# Side-chain substitutions in a minibinder against a Providencia vermicola AMP-binding enzyme

The starting design is a 71-residue, three-helix minibinder modelled against an AMP-binding enzyme from Providencia vermicola. The target sequence may represent a single domain of the enzyme.

Starting design: GPADESPAGLLAELIRLKKTGKDFEAARRIVARLRDSAHALSPADRRVLDYFIPEFDFLEEALEEIKERNQ

Target: MESLLIDHPSIKDVSVVGIPDYLLGEKIKAYIITFSEEILTLQQIRKYLLDKSVVWHKLPDQIEVVSSFEYTLVGKINKKAIR

A model of the two together, with the target as the first chain:
């Protein structure tokens, strides 16, 4: 999924992680760094992935646009776009 | 085991289908049936259904658009 997302024209960098969820046990969340102040929505990303034949249960359940990965992810991603 | 047709049983099957990713059409039909019987769900179960309703509305529309584009 990360390789498909990195090919999206608005996405500079991406990290996909599993997050605990009381209902599903685990949800899929994508942390995204964009090239600009462009608004990128969950449904745009999900439609992009569906068009690339990603199956419905593998789609991200959440996205979060961030400036760097170090401050938003613990133990899974230690990447830093800035600093 | 055999399918549980109660609202709570249908909700449990919907959660299972989401986790396994099998049979999107079966999951879609379960959501449709639960819309008609949502009043029979506990408040907690109703919150679960409220998560799935917009998900399936989006998925149905997006998949139909992709199908039409491929015509």

On binder helix 1, Ile15, Lys18 and Lys19 lie against a loop bearing target Leu23 and Leu24, and Lys18 forms a salt bridge with target Asp61. Binder Lys18, Phe24, Ala27, Phe56 and Leu59 gather around target Trp56. Along helix 3, Phe58 and Ile66 rest on a target helix, while Glu55, Glu65 and Arg69 pair with target Arg46, Lys47 and Asp51, respectively.

All structures and binding effects here are computed rather than measured, so they may be mistaken. Each candidate is made from, and compared with, the best design so far, called the parent. Residues belong to the binder unless marked as the target's.

## Gly21→Tyr

What happens when a loop glycine becomes an aromatic residue?

Prediction: The candidate is expected to be a weaker binder. The backbone of Gly21 hydrogen-bonds to target Trp56, but with tyrosine the complex cannot be modelled reliably. The ring may be hard to accommodate, though no dependable contacts confirm this. Gly21 stays.

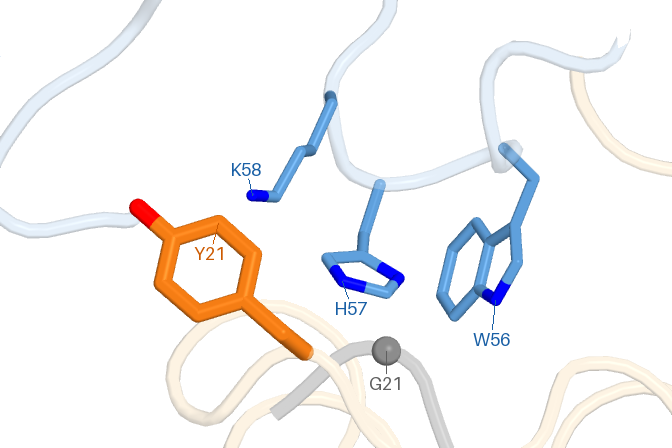
Gly21→Tyr, with the old residue in gray, the new side chain in orange and target Trp56, His57 and Lys58 in blue. The close-ups each come from a single predicted structure, whose polar contacts are dashed; a bond that most other predictions lack is treated as absent in the text.

## Arg47→Glu

Does reversing this charge on helix 3 matter?

Prediction: Predicted affinity is about the same. Neither side chain holds a lasting contact with the target in this comparison, which probably explains the indifference. Arg47 is retained.

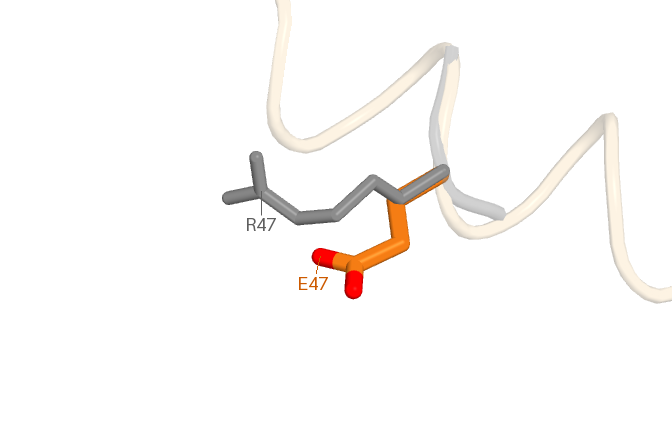
Arg47→Glu, with no target residue near enough to draw.

## Leu63→Phe

How does a larger hydrophobic side chain fare here on helix 3?

Prediction: Binding is predicted to change little. Leucine only grazes target Leu50, whereas phenylalanine settles against it. The closer contact brings no evident benefit, and Leu63 remains.

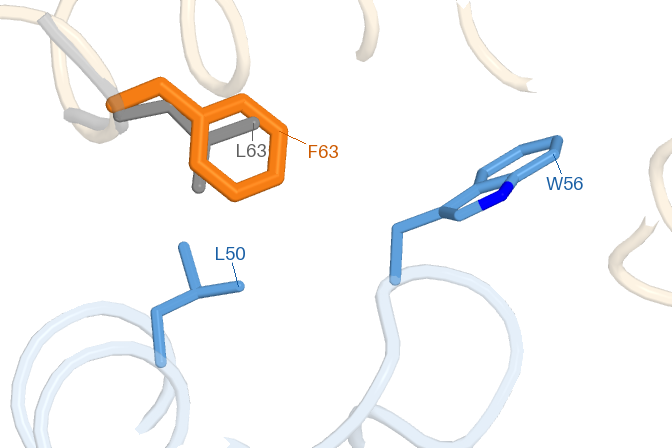
Leu63→Phe beside target Leu50 and Trp56.

## Leu17→Met

What follows from a longer, unbranched side chain on helix 1?

Prediction: The substitution is predicted to boost binding. Leucine scarcely reaches target Trp56, while methionine packs against it, plausibly because its flexible chain can adapt to the indole ring. Lys22 also gains a backbone hydrogen bond to that tryptophan, although Phe58 loses contact with target Leu50. This candidate becomes the parent.

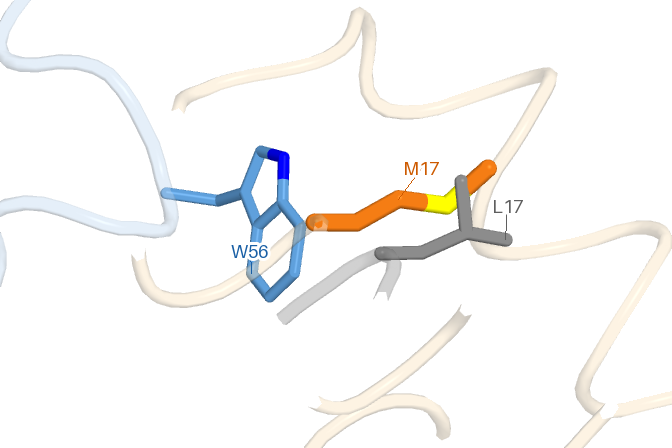
Leu17→Met beside target Trp56.

## Ile15→Arg and Glu55→Met

What if helix 1 gains a charge while helix 3 gives one up?

Prediction: Predicted affinity increases greatly. In the parent, Ile15 just brushes target Leu24; Arg15 instead donates a hydrogen bond to the backbone of target Leu23. Met55 trades a salt bridge with target Arg46 for packing against it, which arginine's long side chain allows.

Tyr51 gains a hydrogen bond to target Arg46 and packing with target Asp61, and binder Leu59 shifts from target Trp56 to target Leu59. Lys18 leaves target Leu24, and Phe58 leaves target Arg46. Neither substitution can be credited alone, and both are carried forward.

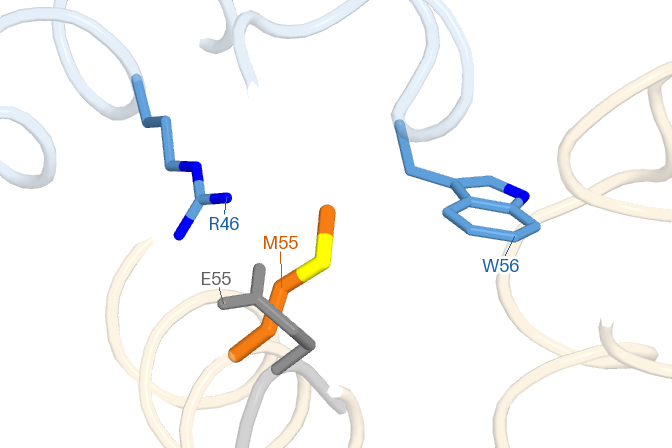
Glu55→Met with target Arg46 and Trp56.

## Gly21→Ser and Glu65→Asp

How do a small polar loop residue and a shorter acid on helix 3 combine?

Prediction: The candidate is expected to bind about as well as the parent. Gly21 now makes only faint contact with target His57, whereas Ser21 forms backbone hydrogen bonds with target Trp56 and His57. Asp65 preserves the salt bridge to target Lys47. Lys22 picks up target Val55, but both it and Met17 lose their contacts with target Trp56, so gains and losses may cancel. Neither substitution is kept.

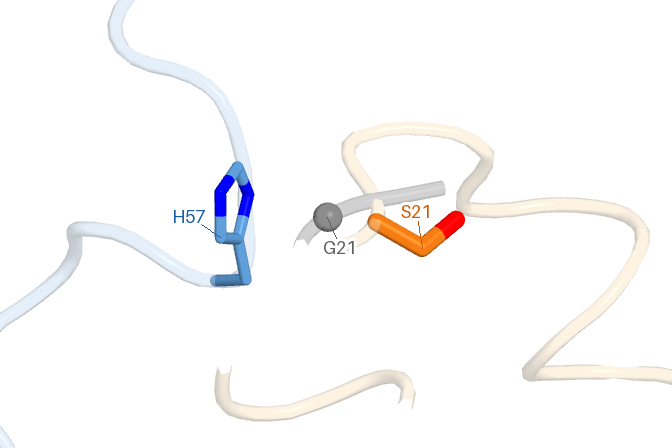
Gly21→Ser next to target His57.

## Phe24→Arg and Glu65→Asn

What is the effect of arginine on helix 2 together with an amide on helix 3?

Prediction: The pair is predicted to diminish binding sharply. Arg24 still lies against target Trp56, but brings charge into a largely hydrophobic cluster. Neutral Asn65 loses the salt bridge to target Lys47, and packing rearranges along helix 3. Either substitution could be responsible, and the parent stands.

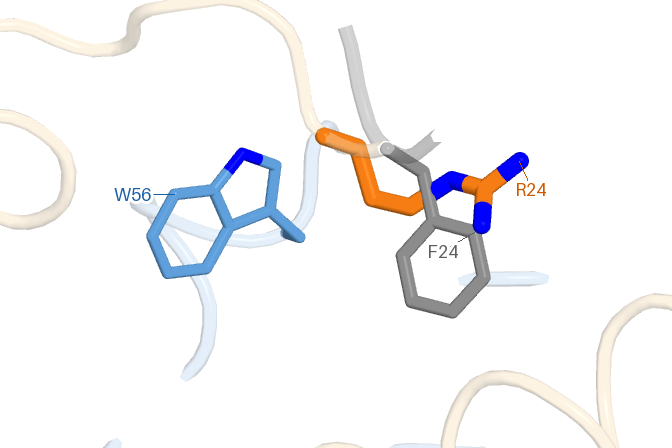
Phe24→Arg beside target Trp56.

## Phe58→Leu

What happens when this ring on helix 3 becomes an aliphatic side chain?

Prediction: The candidate is expected to be a much weaker binder. Phenylalanine rests on target Gln43 and Lys47; leucine touches target Gln43, Arg46 and Leu50 but misses the lysine. A broad ring may cover the carbon portions of these long polar side chains better. Phe58 stays.

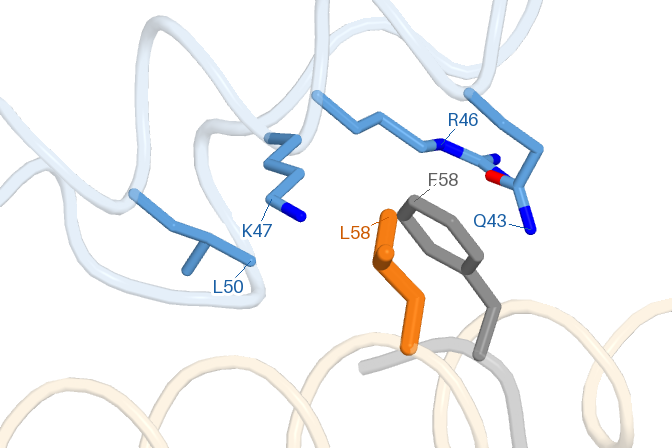
Phe58→Leu among target Gln43, Arg46, Lys47 and Leu50.

## Lys22→Gly

What does removing a side chain from the loop after helix 1 do?

Prediction: Predicted affinity increases. Both residues make the same backbone hydrogen bond to target Trp56, so the contacts do not explain the gain. The loop may simply sit more comfortably without a long, charged side chain. Gly22 joins the parent.

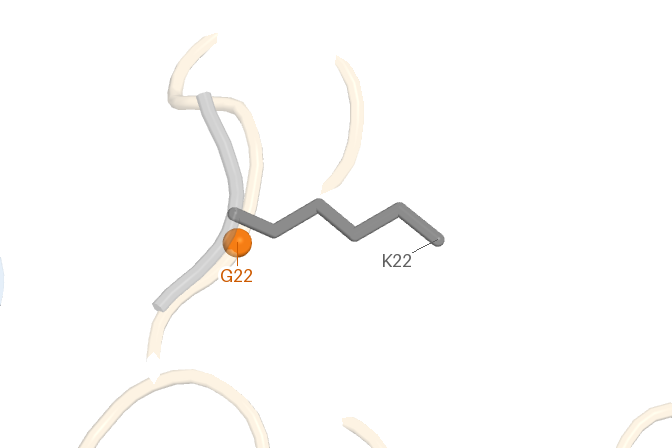
Lys22→Gly, with no target residue close enough to be shown.

## Ile66→Met

How does methionine compare with isoleucine near the end of helix 3?

Prediction: The substitution is predicted to diminish binding. Ile66 contacts target Leu50 and Asp51, while methionine keeps only the former. Binder Leu59 and Leu63 also lose their packing on target Leu59 and Leu50, suggesting that isoleucine's shape helps seat this helix. Ile66 is retained.

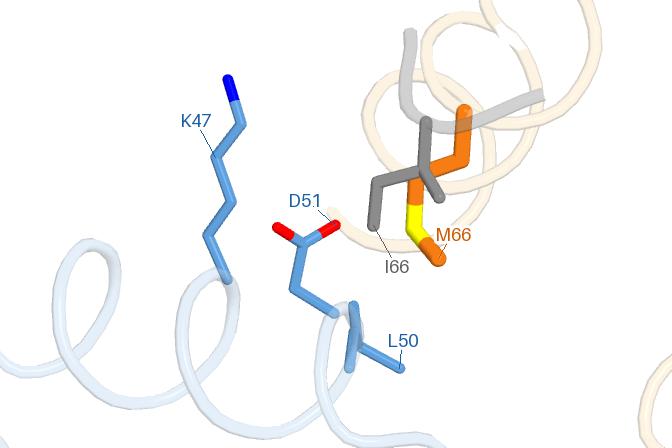
Ile66→Met with target Lys47, Leu50 and Asp51.

## Lys18→Leu and Phe58→Ala

What results from leucine on helix 1 combined with alanine on helix 3?

Prediction: Predicted affinity decreases. Leu18 touches target Leu24 and His57, giving up lysine's packing on target Trp56 and salt bridge to target Asp61. Ala58 makes a backbone hydrogen bond to target Gln43 in place of the ring's packing, and Tyr51 and Met55 disengage from target Arg46. The cost cannot be divided between the substitutions, and both are dropped.

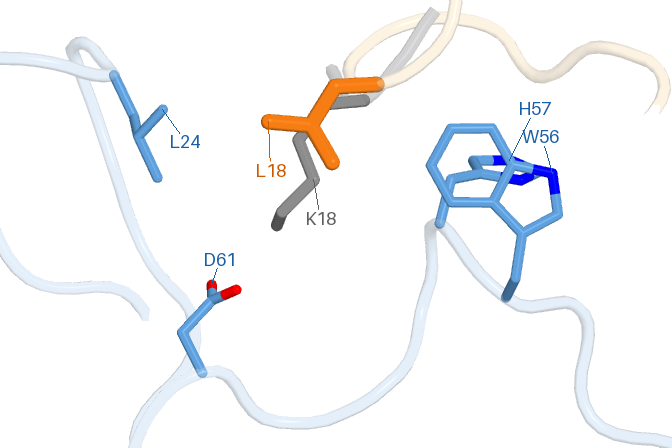
Lys18→Leu among target Leu24, Trp56, His57 and Asp61.

## Gly22→Ala

Does a methyl group at this loop position make a difference?

Prediction: Predicted affinity holds roughly steady, and the backbone hydrogen bond to target Trp56 persists. The earlier gain therefore seems to reflect removing lysine more than any flexibility unique to glycine. The parent keeps Gly22.

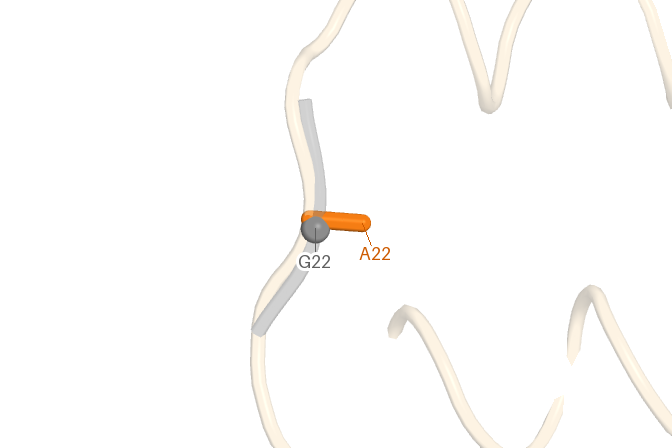
Gly22→Ala, with no target residue within drawing distance.

## Arg15→Pro

What happens with proline at this position in helix 1?

Prediction: A weaker binder is expected. Arg15 hydrogen-bonds to the backbone of target Leu23 and, in this parent, leans on target Leu24. Proline cannot donate that bond and only skims target Leu24. It may also distort the helix. Arg15 remains.

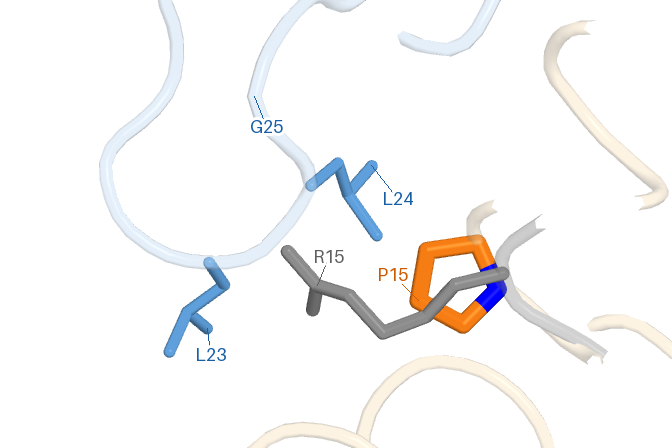
Arg15→Pro near target Leu23, Leu24 and Gly25.

## Pro54→Phe

How does exchanging a proline in helix 3 for an aromatic residue turn out?

Prediction: Binding is predicted to stay much the same. Both residues make only glancing contact with target Gln43, so the ring apparently finds little to cover. Phe52 loses contact with target Leu24, and the substitution is not adopted.

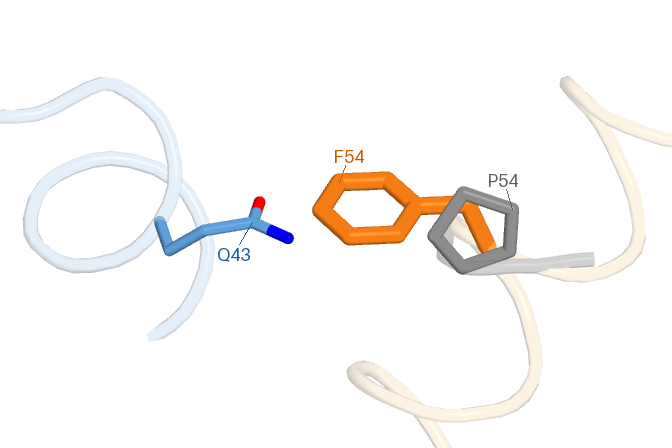
Pro54→Phe near target Gln43.

## Ala27→Trp and Ile66→Leu

What comes of a larger residue on helix 2 and different branching on helix 3?

Prediction: Predicted affinity decreases steeply. Both positions keep their partners: target Trp56 for Trp27, and target Leu50 and Asp51 for Leu66. However, Lys18 comes off target Trp56, and Tyr51 loses its hydrogen bond to target Arg46 and packing on target Asp61. Crowding by the new tryptophan is plausible, but Leu66 may contribute. Neither is kept.

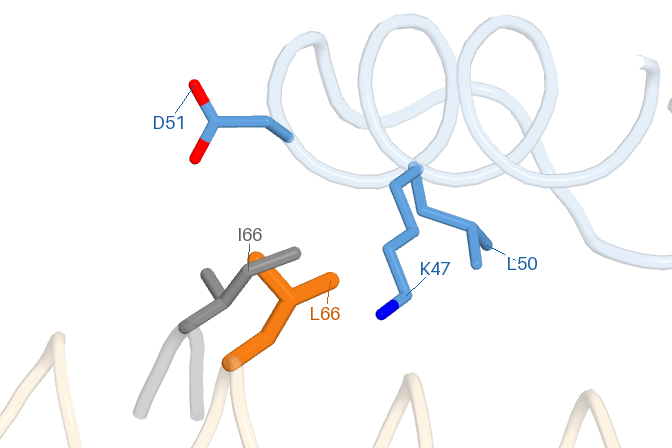
Ile66→Leu with target Lys47, Leu50 and Asp51.

## Phe58→Leu and Ala62→Lys

How does Leu58 fare with a lysine one helical turn away?

Prediction: The combination is predicted to diminish binding. Leu58 contacts target Arg46, Lys47 and Leu50 but lacks the ring's contact with target Gln43. Lys62 exchanges alanine's packing on target Lys47 for a salt bridge with target Asp51, while Tyr51 loses its bond to target Arg46. The new bridge may soften the large penalty of Leu58 alone, although the parents differ. Phe58 and Ala62 stay.

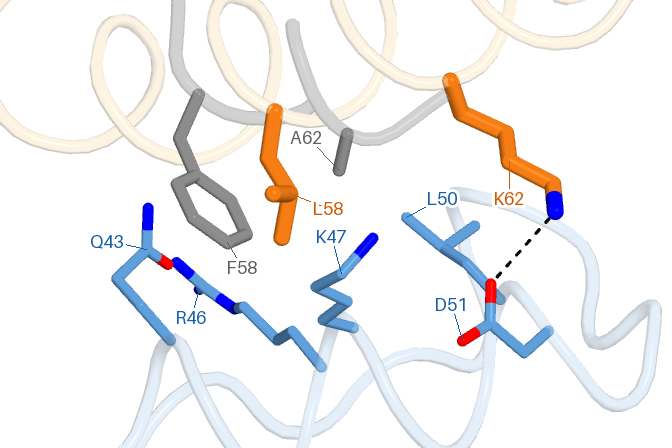
Phe58→Leu and Ala62→Lys with target Gln43, Arg46, Lys47, Leu50 and Asp51.

## Arg69→Lys

Does the type of positive side chain matter near the binder's C-terminus?

Prediction: The candidate is expected to be a comparable binder. Either residue forms the salt bridge to target Asp51, so the exact shape seems unimportant. Arg69 is retained.

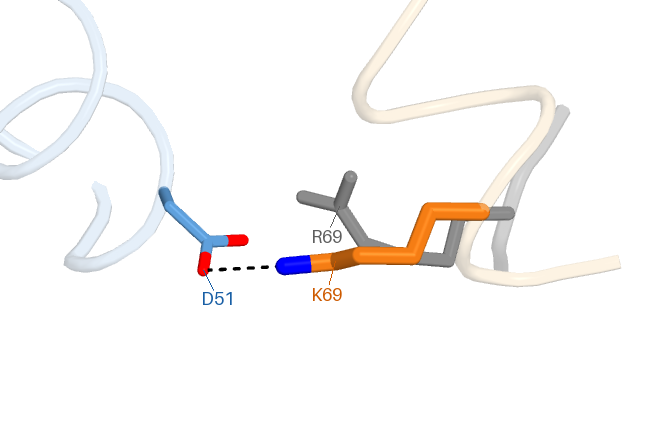
Arg69→Lys beside target Asp51.

## Phe56→Tyr and Ala62→Ile

What do an added hydroxyl and a larger aliphatic residue do on helix 3?

Prediction: This candidate is expected to be a far weaker binder. Tyr56 still meets target Trp56, and Ile62 keeps target Lys47 while adding target Leu50. Yet Tyr51 and Met55 lose hold of target Arg46, and Tyr51 no longer packs against target Asp61. Either the hydroxyl or the extra bulk might displace the helix. The parent is unchanged.

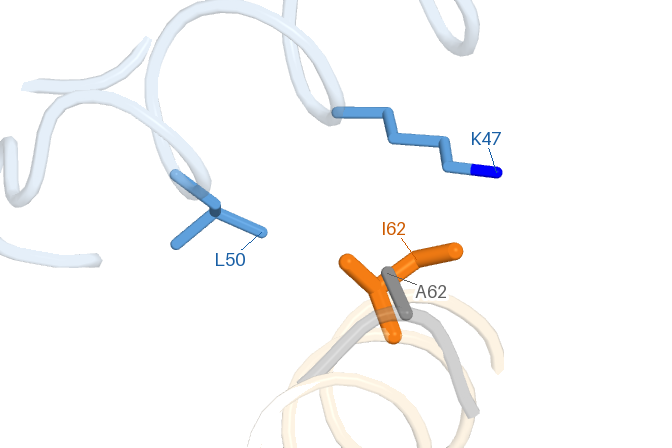
Ala62→Ile with target Lys47 and Leu50.

## Gly21→Ala

What does a methyl group do at loop position 21?

Prediction: Predicted affinity decreases. Both residues hardly reach target His57, leaving the result unexplained by contacts. The loop may prefer a conformation accessible to glycine, with serine's hydrogen bonds or its partner substitution compensating in the earlier candidate. Gly21 stays.

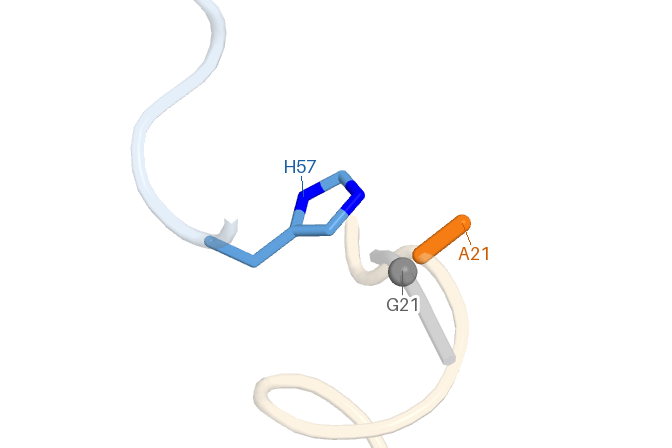
Gly21→Ala next to target His57.

## The resulting design

The best design combines Ile15→Arg, Leu17→Met, Lys22→Gly and Glu55→Met. It is expected to be a much stronger binder than the starting design, and its interface is modelled with confidence.

Final sequence: GPADESPAGLLAELRRMKKTGGDFEAARRIVARLRDSAHALSPADRRVLDYFIPMFDFLEEALEEIKERNQ

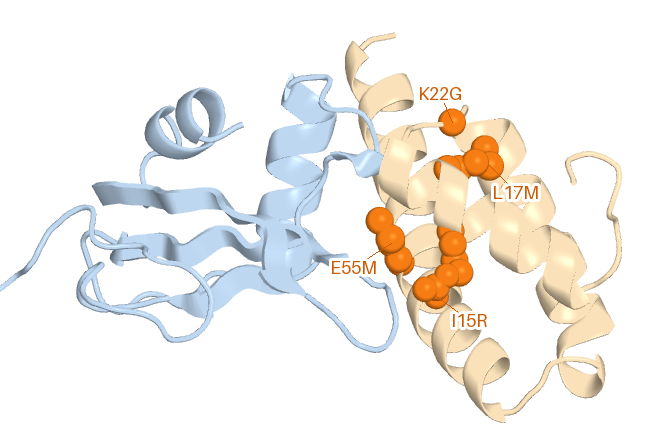
The whole final complex, with the target in pale blue, the binder in pale orange and side chains that differ from the start as orange spheres.

## What this target wants from a binder

The predictions favor a close, mostly hydrophobic enclosure for target Trp56, built from Met17, Phe24, Ala27 and Phe56 together with Lys18, which also pairs with target Asp61. In the adjoining loop, they favor glycine at position 21 and glycine or alanine at 22.

Arg15 and Met55 are favored as a pair, one reaching the backbone of target Leu23 and the other lying against target Arg46. Tyr51 hydrogen-bonds to target Arg46 and Asp61, and several candidates with lower predicted affinity lose its link to the arginine. Farther along helix 3, the models prefer aromatic Phe58 over target Gln43 and Lys47, and Ile66 against target Leu50 and Asp51. An acid at 65 and either arginine or lysine at 69 maintain the neighboring salt bridges.

The predictions argue against proline at 15, tyrosine or alanine at 21, leucine at 58 and methionine at 66. Arg24, Trp27 and Tyr56, which add charge, bulk or polarity around target Trp56, also warrant caution, although each appears only alongside a second substitution.